# Substitutions in a nanobody designed against the protease Prp

The target was the ribosomal processing cysteine protease Prp from a Bacillota bacterium.

Target sequence: MTMIRIELYRTLHGEIKGFLVKGHAGMAEKGRDIVCAAVSVLTQTVVLGLTQYLGLQPEVKRKKGYLSCLLTQQEHREEVRAIFETMALGLKDIVGQYPDFVQMEEHRR

Starting nanobody (VHH), 124 residues: QVQLQESGGGLVQTGGSLRLSCKASGRTSTIVKTAWSRQAPGKQREFVASILKAGDRTYYSGSVKGRFTVSRDNAKETVYLQMNDLKPEDSAVYYCAARAPGSDSLSGGGSQYWGRGTQVTVSS

Backbone model:
Amino acid sequence: MTMIRIELYRTLHGEIKGFLVKGHAGMAEKGRDIVCAAVSVLTQTVVLGLTQYLGLQPEVKRKKGYLSCLLTQQEHREEVRAIFETMALGLKDIVGQYPDFVQMEEHRR
Amino acid sequence: QVQLQESGGGLVQTGGSLRLSCKASGRTSTIVKTAWSRQAPGKQREFVASILKAGDRTYYSGSVKGRFTVSRDNAKETVYLQMNDLKPEDSAVYYCAARAPGSDSLSGGGSQYWGRGTQVTVSS
């Protein structure tokens, strides 16, 4: 069973500063391809929101089945929080519906 | 691809007001954010304020919040910085910068363009 793994990084104050997602690409078995697509769109849309909407420069690493995003800039914090927390809500919903395909861990530092 | 020209700087007394302009030309449709920064002699450049193309959302540094207002006029391709209740510590060269992300929408990269700056001097 191929698992999609999501890591969410929060500051000690609870603000999301980044994420890592892997295992969300590949030749899709029926059913898994929909979950992979949903995770991909949610996470990639966050990067678009940060870069194209807010004009920020997160540190992004991207390859097939792997995306990481880390933001250290402090400007537009309320908009950043809304973007990240909306993604987190969507990802948690997917994990709840498809626990056999997706796991999520949260890390505070 | 984007050129920026600041204007409106000058000498003003403490408590006075000044309005800076940042006129953009070239491929201005690629700009997603315009920001003001300033640099006083012997100090590092510091962020002052920014305005997003989307929804004209603004952000201010703590030192200027409540005194400065950034706004945008799309027809003139110009971003303004209204500076009120000016203090001697606001004296600096003020620069505008425009952020234009690259064609790879998922990269953190892209271009930032800077103007040449305009001097603001606040006398006691």
């Amino acid at each position: 069973m191929t698992m999609i793994r999501i890591e969410l990084y929060r500051t000690l104050h609870g603000e999301i500063k980044g994420f890592l997602v892997k295992g969300h690409a590949g030749m899709a078995e029926k059913g898994r391809d929909i979950v992979c697509a949903a995770v991909s769109v949610l996470t990639q849309t966050v990067v678009l929101g940060l870069t194209q909407y807010l004009g920020l420069q997160p540190e992004v690493k991207r390859k097939k089945g792997y995306l990481s995003c880390l933001l250290t800039q402090q400007e537009h914090r309320e908009e950043v929080r809304a973007i990240f927390e909306t993604m987190a809500l969507g990802l948690k919903d997917i994990v709840g519906q498809y626990p056999d395909f997706v796991q999520m861990e949260e890390h505070r530092r | 691809q984007v050129q920026l020209q600041e204007s409106g700087g000058g000498l003003v007394q403490t408590g006075g007001s000044l309005r800076l302009s940042c006129k953009a030309s070239g491929r201005t449709s690629t700009i997603v954010k315009t920001a003001w920064s300033r640099q006083a002699p012997g100090k590092q450049r510091e962020f002052v304020a920014s305005i997003l193309k989307a929804g004209d959302r603004t952000y201010y540094s703590g030192s200027v919040k409540g005194r400065f207002t950034v706004s945008r006029d799309n027809a003139k391709e110009t971003v303004y910085l209204q500076m009120n209740d000016l203090k001697p510590e606001d004296s600096a060269v003020y620069y505008c910068a425009a952020r234009a992300p690259g064609s790879d929408s998922l990269s953190g990269g892209g271009s930032q363009y800077w103007g040449r700056g305009t001097q603001v001097t606040v006398s006691s």

Residues are numbered sequentially along each chain, not by an antibody scheme. The site on the target comprised a helical stretch from Gln44 to Leu54, a loop from Gly55 to Gln57, the strand residues Val60 and Arg62, and a loop and helix running from Gln73 to Glu79. The binder initially met it with all three complementarity-determining regions (CDRs).

All structures and binding outcomes here were computed, not measured. Each design was made from the best one so far, the incumbent, and compared with it.

## 1. Leu106Gln

Binder Leu106, in CDR3, packed against the target's Gln44, Val47, Leu48 and Arg62. With Leu106Gln, predicted affinity decreased relative to the incumbent, here the starting sequence. The complex could no longer be modelled with confidence. A polar amide is probably a poor replacement for leucine against the hydrophobic side chains of Val47 and Leu48.

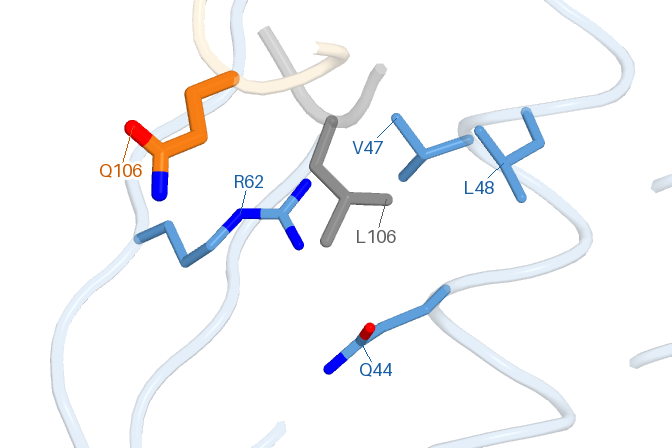
Leu106Gln, with the old side chain in gray, the new one in orange and target Gln44, Val47, Leu48 and Arg62 in blue. Each close-up shows one of several predicted models, with close polar atoms joined by dashes; the text goes by what most predictions agree on, which may be fewer bonds.

## 2. Lys33Arg

In CDR1, binder Lys33 formed a salt bridge with target Glu75, lay against target Gly55 and hydrogen-bonded to its backbone. Lys33Arg rendered the binder stickier in the prediction, and this design became the incumbent. Arginine kept the salt bridge and packed on target Leu56 as well as Gly55, although the Gly55 hydrogen bond disappeared, as did one from the backbone of binder Ser105 to target Thr51. The broader guanidinium group may cover this loop better while preserving the positive charge.

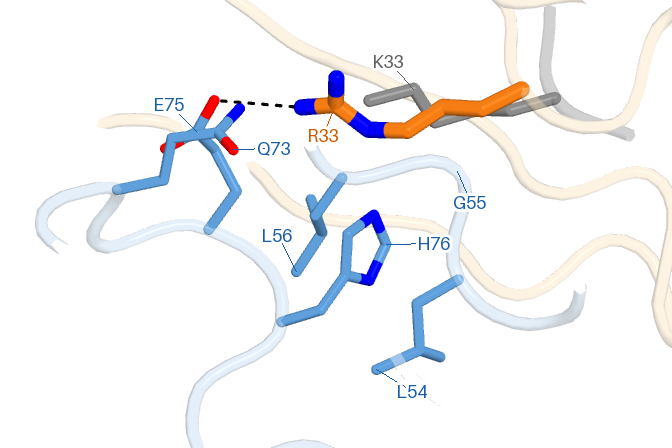
Lys33Arg near target Leu54, Gly55, Leu56 and Glu75.

## 3. Gly108Asp

Binder Gly108, in CDR3, only grazed target Thr51, Gln57, Pro58 and Val60. The Gly108Asp variant's predicted affinity was far lower than the incumbent's. No reliable pose emerged. Glycine permits backbone shapes that other residues disfavor, so aspartate may have strained the loop or placed a charge where it had no partner.

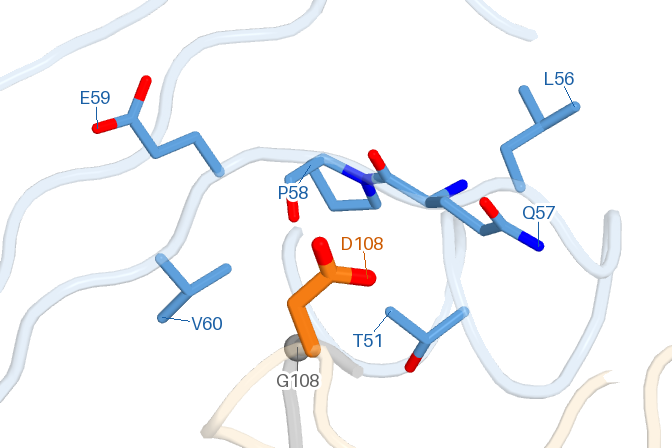
Gly108Asp near target Thr51, Gln57, Pro58 and Val60.

## 4. Gly110Pro

Further along CDR3, binder Gly110 had no persistent contact with the target. With Gly110Pro, computed affinity fell far below that of the incumbent. The binder's placement became uncertain, which lost contacts at this position cannot explain. Proline restricts the backbone, and that restriction may have been unfavorable in the loop as it then stood.

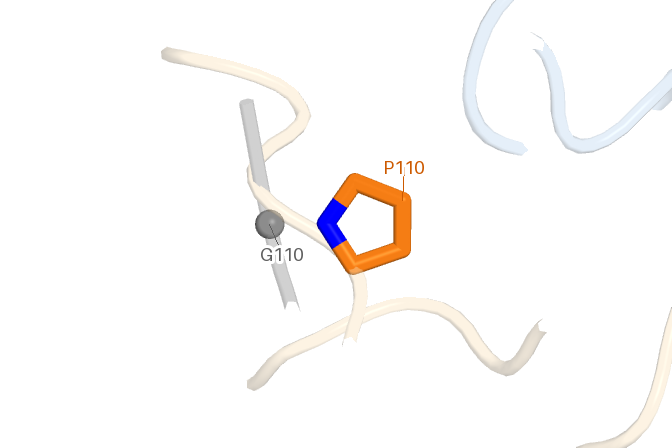
Gly110Pro, with no target residue close enough to be drawn.

## 5. Arg57Pro

Binder Arg57, in CDR2, formed a salt bridge with target Glu79. Arg57Pro was predicted to make the binder much less sticky. No dependable complex was obtained. Proline removes the charge and also constrains the backbone, and either change could have been responsible.

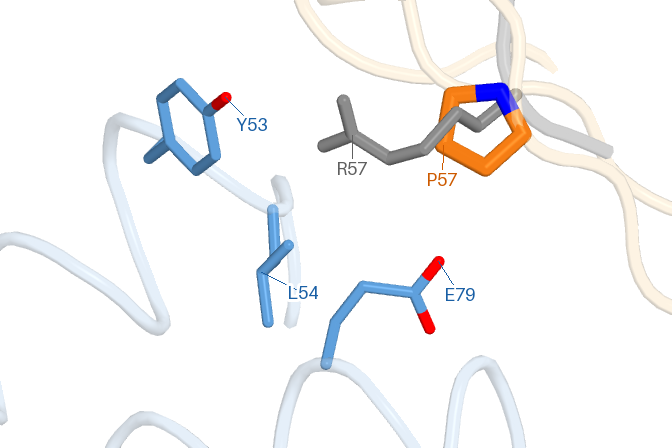
Arg57Pro near target Tyr53, Leu54 and Glu79.

## 6. Tyr59His

The ring of binder Tyr59, also in CDR2, rested on target Gln74, Glu75 and His76, and the residue hydrogen-bonded to the Gln74 backbone. Modelled affinity for the Tyr59His variant was far below the incumbent's. Its pose was unresolved. Histidine, though aromatic, is shorter and more polar, and probably could not reproduce both the packing and the hydrogen bond.

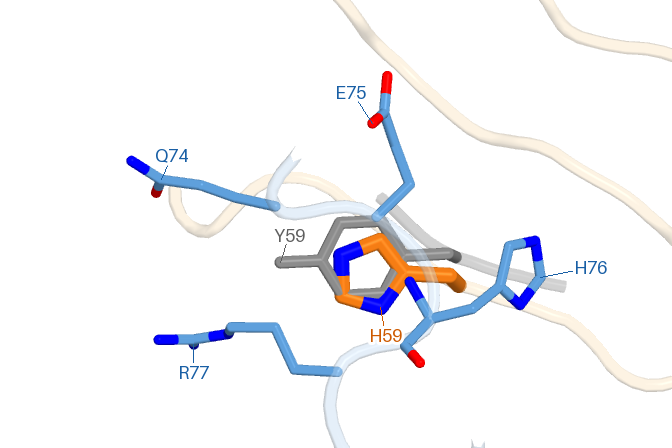
Tyr59His beside target Gln74, Glu75, His76 and Arg77.

## 7. Thr58Glu

Between those two CDR2 positions, binder Thr58 made only glancing contact with target His76. With Thr58Glu, predicted affinity roughly matched that of the incumbent, which was retained. Glutamate was equally peripheral, although the backbone hydrogen bond from binder Ser105 to target Thr51 returned. The side chain likely points away from the interface, which would explain how a negative charge was tolerated near an acidic part of the target.

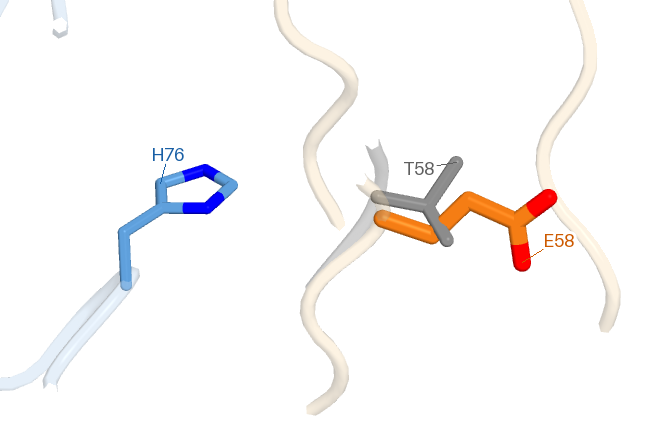
Thr58Glu near target His76.

## 8. Thr58Ala + Arg99Tyr

This design changed binder Thr58, at the fringe of target His76, together with Arg99 in CDR3, which packed on target Gly55 and Gln57. Thr58Ala + Arg99Tyr made the binder stickier in the model, and both substitutions passed into the new incumbent. The new residues had the same partners as the old ones, but binder Arg33 gained packing on target Leu54 and hydrogen bonds to the backbones of Leu54 and Gly55. The tyrosine may have helped Arg33 settle by removing a nearby positive charge. Neither substitution was tested alone, however, so the gain belongs to the pair.

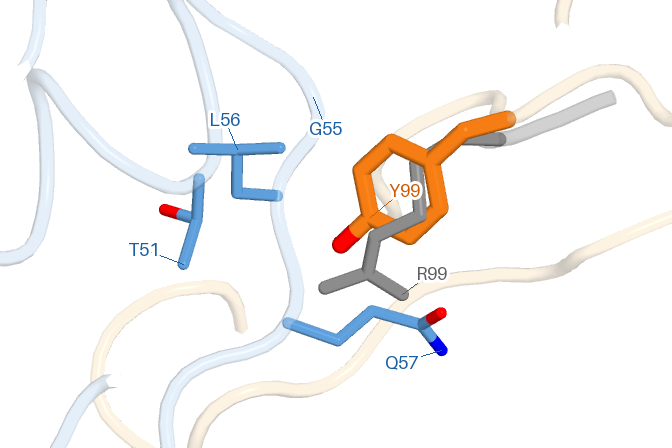
Arg99Tyr near target Thr51, Gly55, Leu56 and Gln57.

## 9. Ala54Arg + Ser105Pro

Binder Ala54, in CDR2, packed on target Tyr53, while Ser105, in CDR3, packed on target Gln52. The Ala54Arg + Ser105Pro variant was predicted to bind far more weakly than the incumbent. It could not be positioned with confidence. Arginine may have crowded Tyr53, or proline may have bent the backbone next to binder Leu106; the two effects could not be separated.

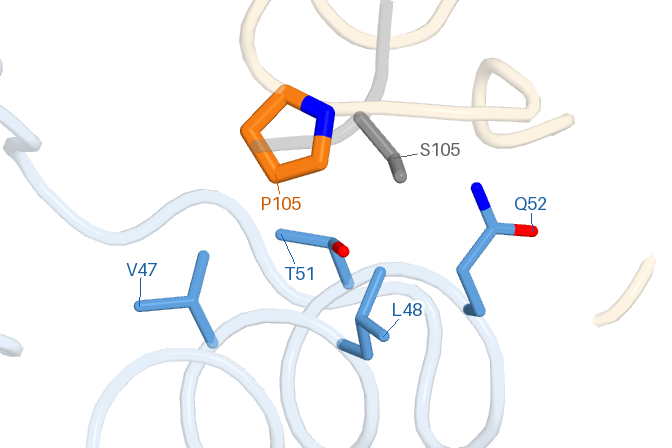
Ser105Pro, with the variant laid onto the earlier design's pose, near target Val47, Leu48, Thr51 and Gln52.

## 10. Pro101Ile

Binder Pro101, in CDR3, lay against target Gln52. With Pro101Ile, predicted affinity dropped far below the incumbent's. The model settled on no trustworthy arrangement. Since isoleucine also offers a nonpolar surface, the proline's value may have lain in shaping the loop.

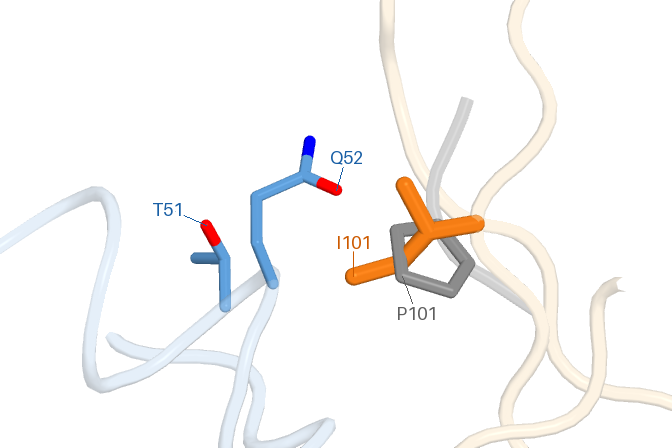
Pro101Ile, with the variant laid onto the earlier design's pose, near target Thr51 and Gln52.

## 11. Ser105Ile + Gln112Val

In CDR3, binder Ser105 packed on target Gln52, and Gln112 just brushed target Gln57. Ser105Ile + Gln112Val left the binder far less sticky in the calculation. The binding mode was uncertain. A branched side chain at 105 may have been too bulky against the target helix, but this design could not apportion the loss between its substitutions.

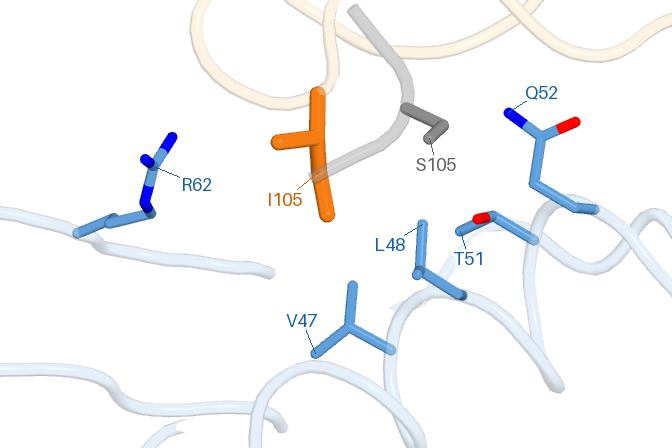
Ser105Ile, with the variant laid onto the earlier design's pose, near target Val47, Leu48, Thr51, Gln52 and Arg62.

## 12. Ser50Asn + Ser107Val

Binder Ser50, in CDR2, both hydrogen-bonded to and packed on target His76, whereas Ser107, in CDR3, lightly touched target Val60. Expected affinity for Ser50Asn + Ser107Val was much lower than the incumbent's. No credible pose was found. The larger asparagine may have spoiled a close fit with His76, although an effect of valine on CDR3 was also possible.

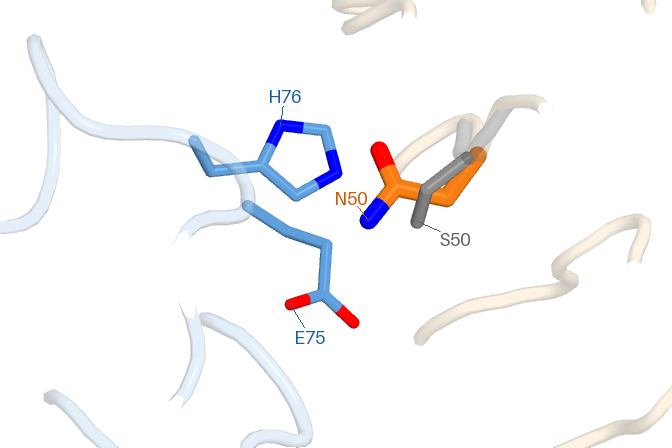
Ser50Asn, with the variant laid onto the earlier design's pose, beside target Glu75 and His76.

## 13. Gly110Pro

Binder Gly110 still lacked a lasting target contact, but the incumbent now carried Ala58 and Tyr99. On this background, Gly110Pro increased predicted affinity and was carried forward in the new incumbent. The proline packed on target Thr51, Gly55, Leu56 and Gln57, while binder Pro101 lost its packing on target Gln52.

The same substitution had been strongly unfavorable in design 4, and the two backgrounds differed only at positions 58 and 99. One inference is that those changes, perhaps the tyrosine within the same loop, allowed CDR3 to adopt a shape in which the proline ring could reach the target.

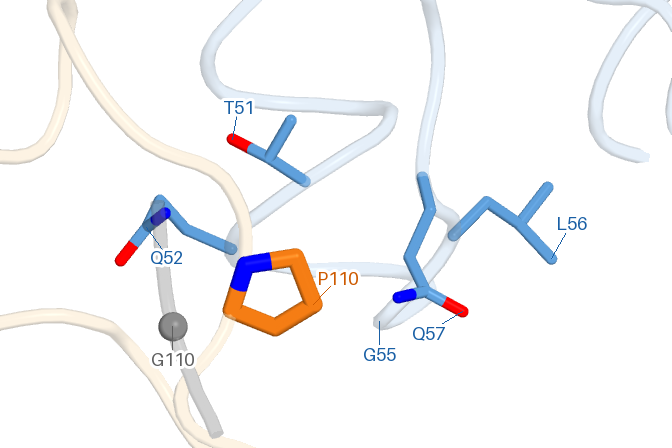
Gly110Pro near target Thr51, Gln52, Gly55, Leu56 and Gln57.

## 14. Gly109Lys

The adjacent binder residue, Gly109, skimmed target Thr51 and Gln52. Gly109Lys was predicted to leave the binder about as sticky as before, and was not adopted. Lysine touched the same residues just as lightly, and binder Pro110 lost its packing on Thr51. The long side chain probably extended into solvent, where it would contribute little.

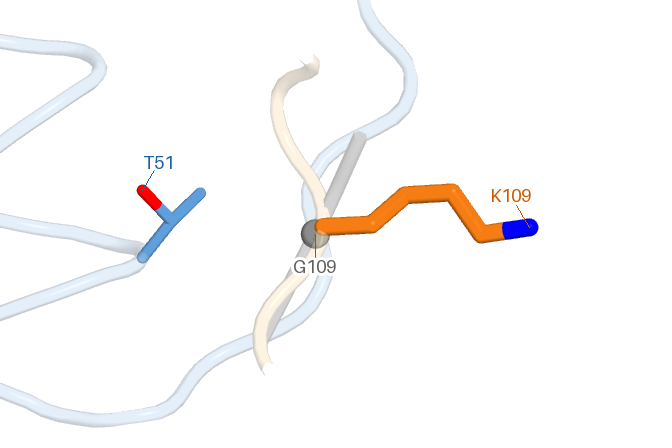
Gly109Lys near target Thr51.

## 15. Gly108Asp

In the Pro110 incumbent, binder Gly108 made marginal contact with target Thr51 and Gln52. The Gly108Asp variant's computed affinity was far lower. Aspartate found no consistent partner. Binder Gln112 gained a hydrogen bond to target Gln57, but Arg33 lost its bond to the target Leu54 backbone, and Ser50 and Ala54 lost their packing on target His76 and Tyr53, respectively. Losses in the other two CDRs suggested that a disturbance of CDR3 had shifted the whole binder.

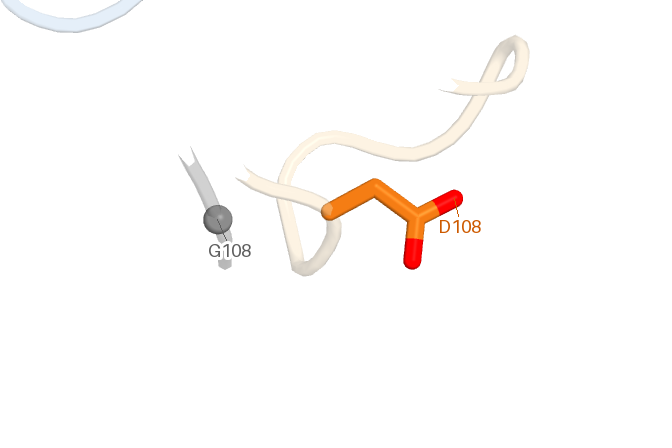
Gly108Asp, with the old binder laid onto the new pose and no target residue close enough to be drawn.

## 16. Ser107Ala + Gly108Asp

Binder Ser107 now lay at the edge of target Arg62, and Gly108 grazed target Thr51 and Gln52. With Ser107Ala + Gly108Asp, modelled affinity decreased sharply relative to the incumbent. The pose could not be established. Gly108Asp alone had already caused a large predicted loss on this background, and trimming its neighbor did not rescue it.

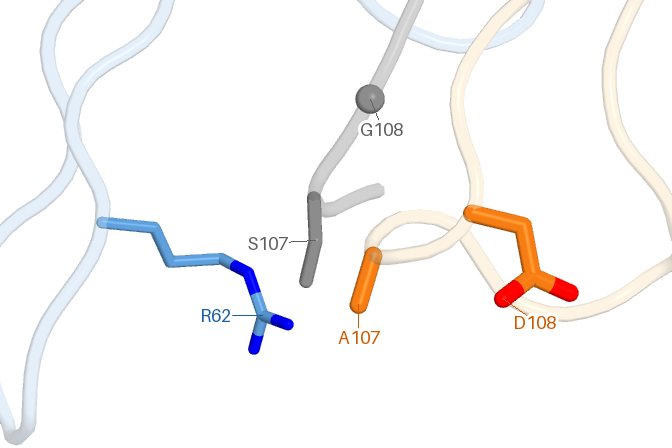
Ser107Ala + Gly108Asp, with the variant laid onto the earlier design's pose, near target Arg62.

## 17. Ala54Ser

The methyl group of binder Ala54 sat against target Tyr53. Ala54Ser rendered the binder far less sticky in the prediction. No well-defined complex resulted, although only a hydroxyl had been added. Together with the arginine in design 9, this was consistent with a snug, nonpolar contact that tolerates added bulk or polarity poorly.

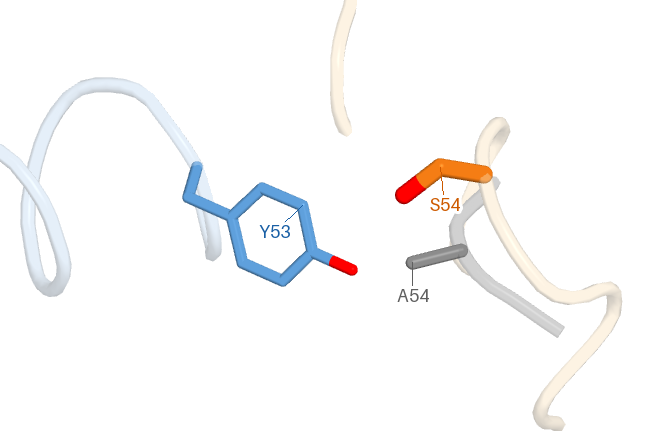
Ala54Ser beside target Tyr53.

## 18. Gln112Val

Binder Gln112 had only a slight contact with target Gln57. The Gln112Val variant's predicted affinity was about the same as that of the incumbent, which stayed in place. Valine touched Gln57 just as faintly, as might be expected at the rim of an interface. This pointed to Ser105Ile as the likelier cause of the loss in design 11, though that design lacked Pro110.

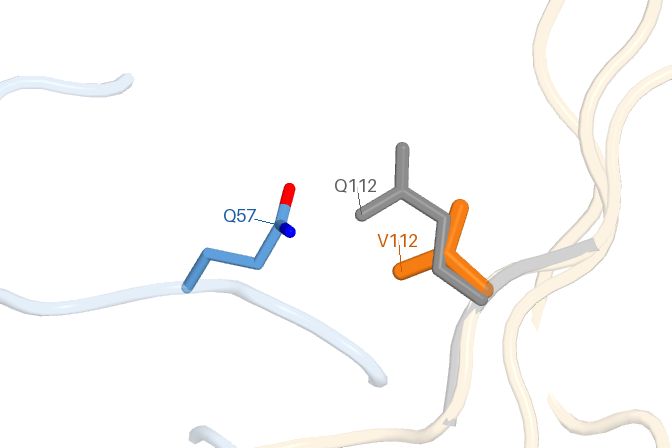
Gln112Val near target Gln57.

## The final design and what the target favors

Design 13 was the best overall, carrying Lys33Arg + Thr58Ala + Arg99Tyr + Gly110Pro. Its interface was modelled with confidence, and it was predicted to bind far better than the starting nanobody.

Final sequence: QVQLQESGGGLVQTGGSLRLSCKASGRTSTIVRTAWSRQAPGKQREFVASILKAGDRAYYSGSVKGRFTVSRDNAKETVYLQMNDLKPEDSAVYYCAAYAPGSDSLSGGPSQYWGRGTQVTVSS

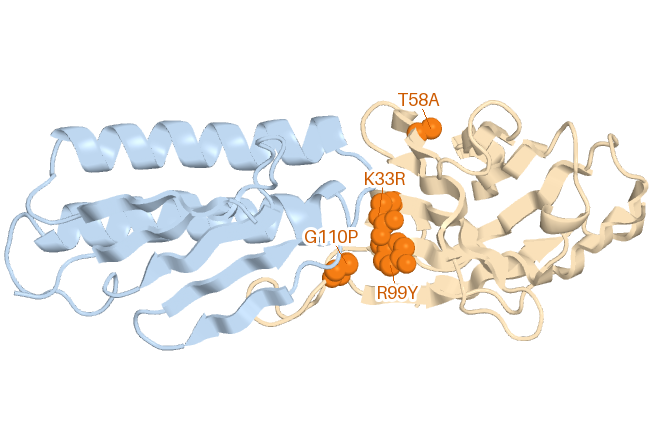
The final complex, with the target in pale blue, the binder in pale orange and the side chains that differ from the start as orange spheres.

The predictions favored positive charge opposite the target's acidic residues: binder Arg33 paired with Glu75 while hydrogen-bonding to the Leu54 and Gly55 backbones, and binder Arg57 paired with Glu78 and Glu79. Around target His76, they supported keeping the binder's small, hydrogen-bonding Ser50, nonpolar Leu52 and aromatic Tyr59, whose reach extended to the target Gln74 backbone.

Along the target helix, they favored a hydrophobic leucine at binder position 106, against Val47 and Leu48, and a small alanine at binder position 54, against Tyr53. The target's Gly55–Gln57 loop was best covered by binder Tyr99 and Pro110, with the proline beneficial only once Ala58 and Tyr99 were present. Binder positions 58, 109 and 112 accepted the substitutions tried singly with little predicted effect.

The predictions argued against polar replacements at binder positions 54 and 106, proline at 57, histidine at 59, isoleucine at 101 and aspartate in place of Gly108, even though that glycine scarcely met the target. Less certainly, since they were changed only in pairs, they also favored leaving binder Ser50 and Ser105 small.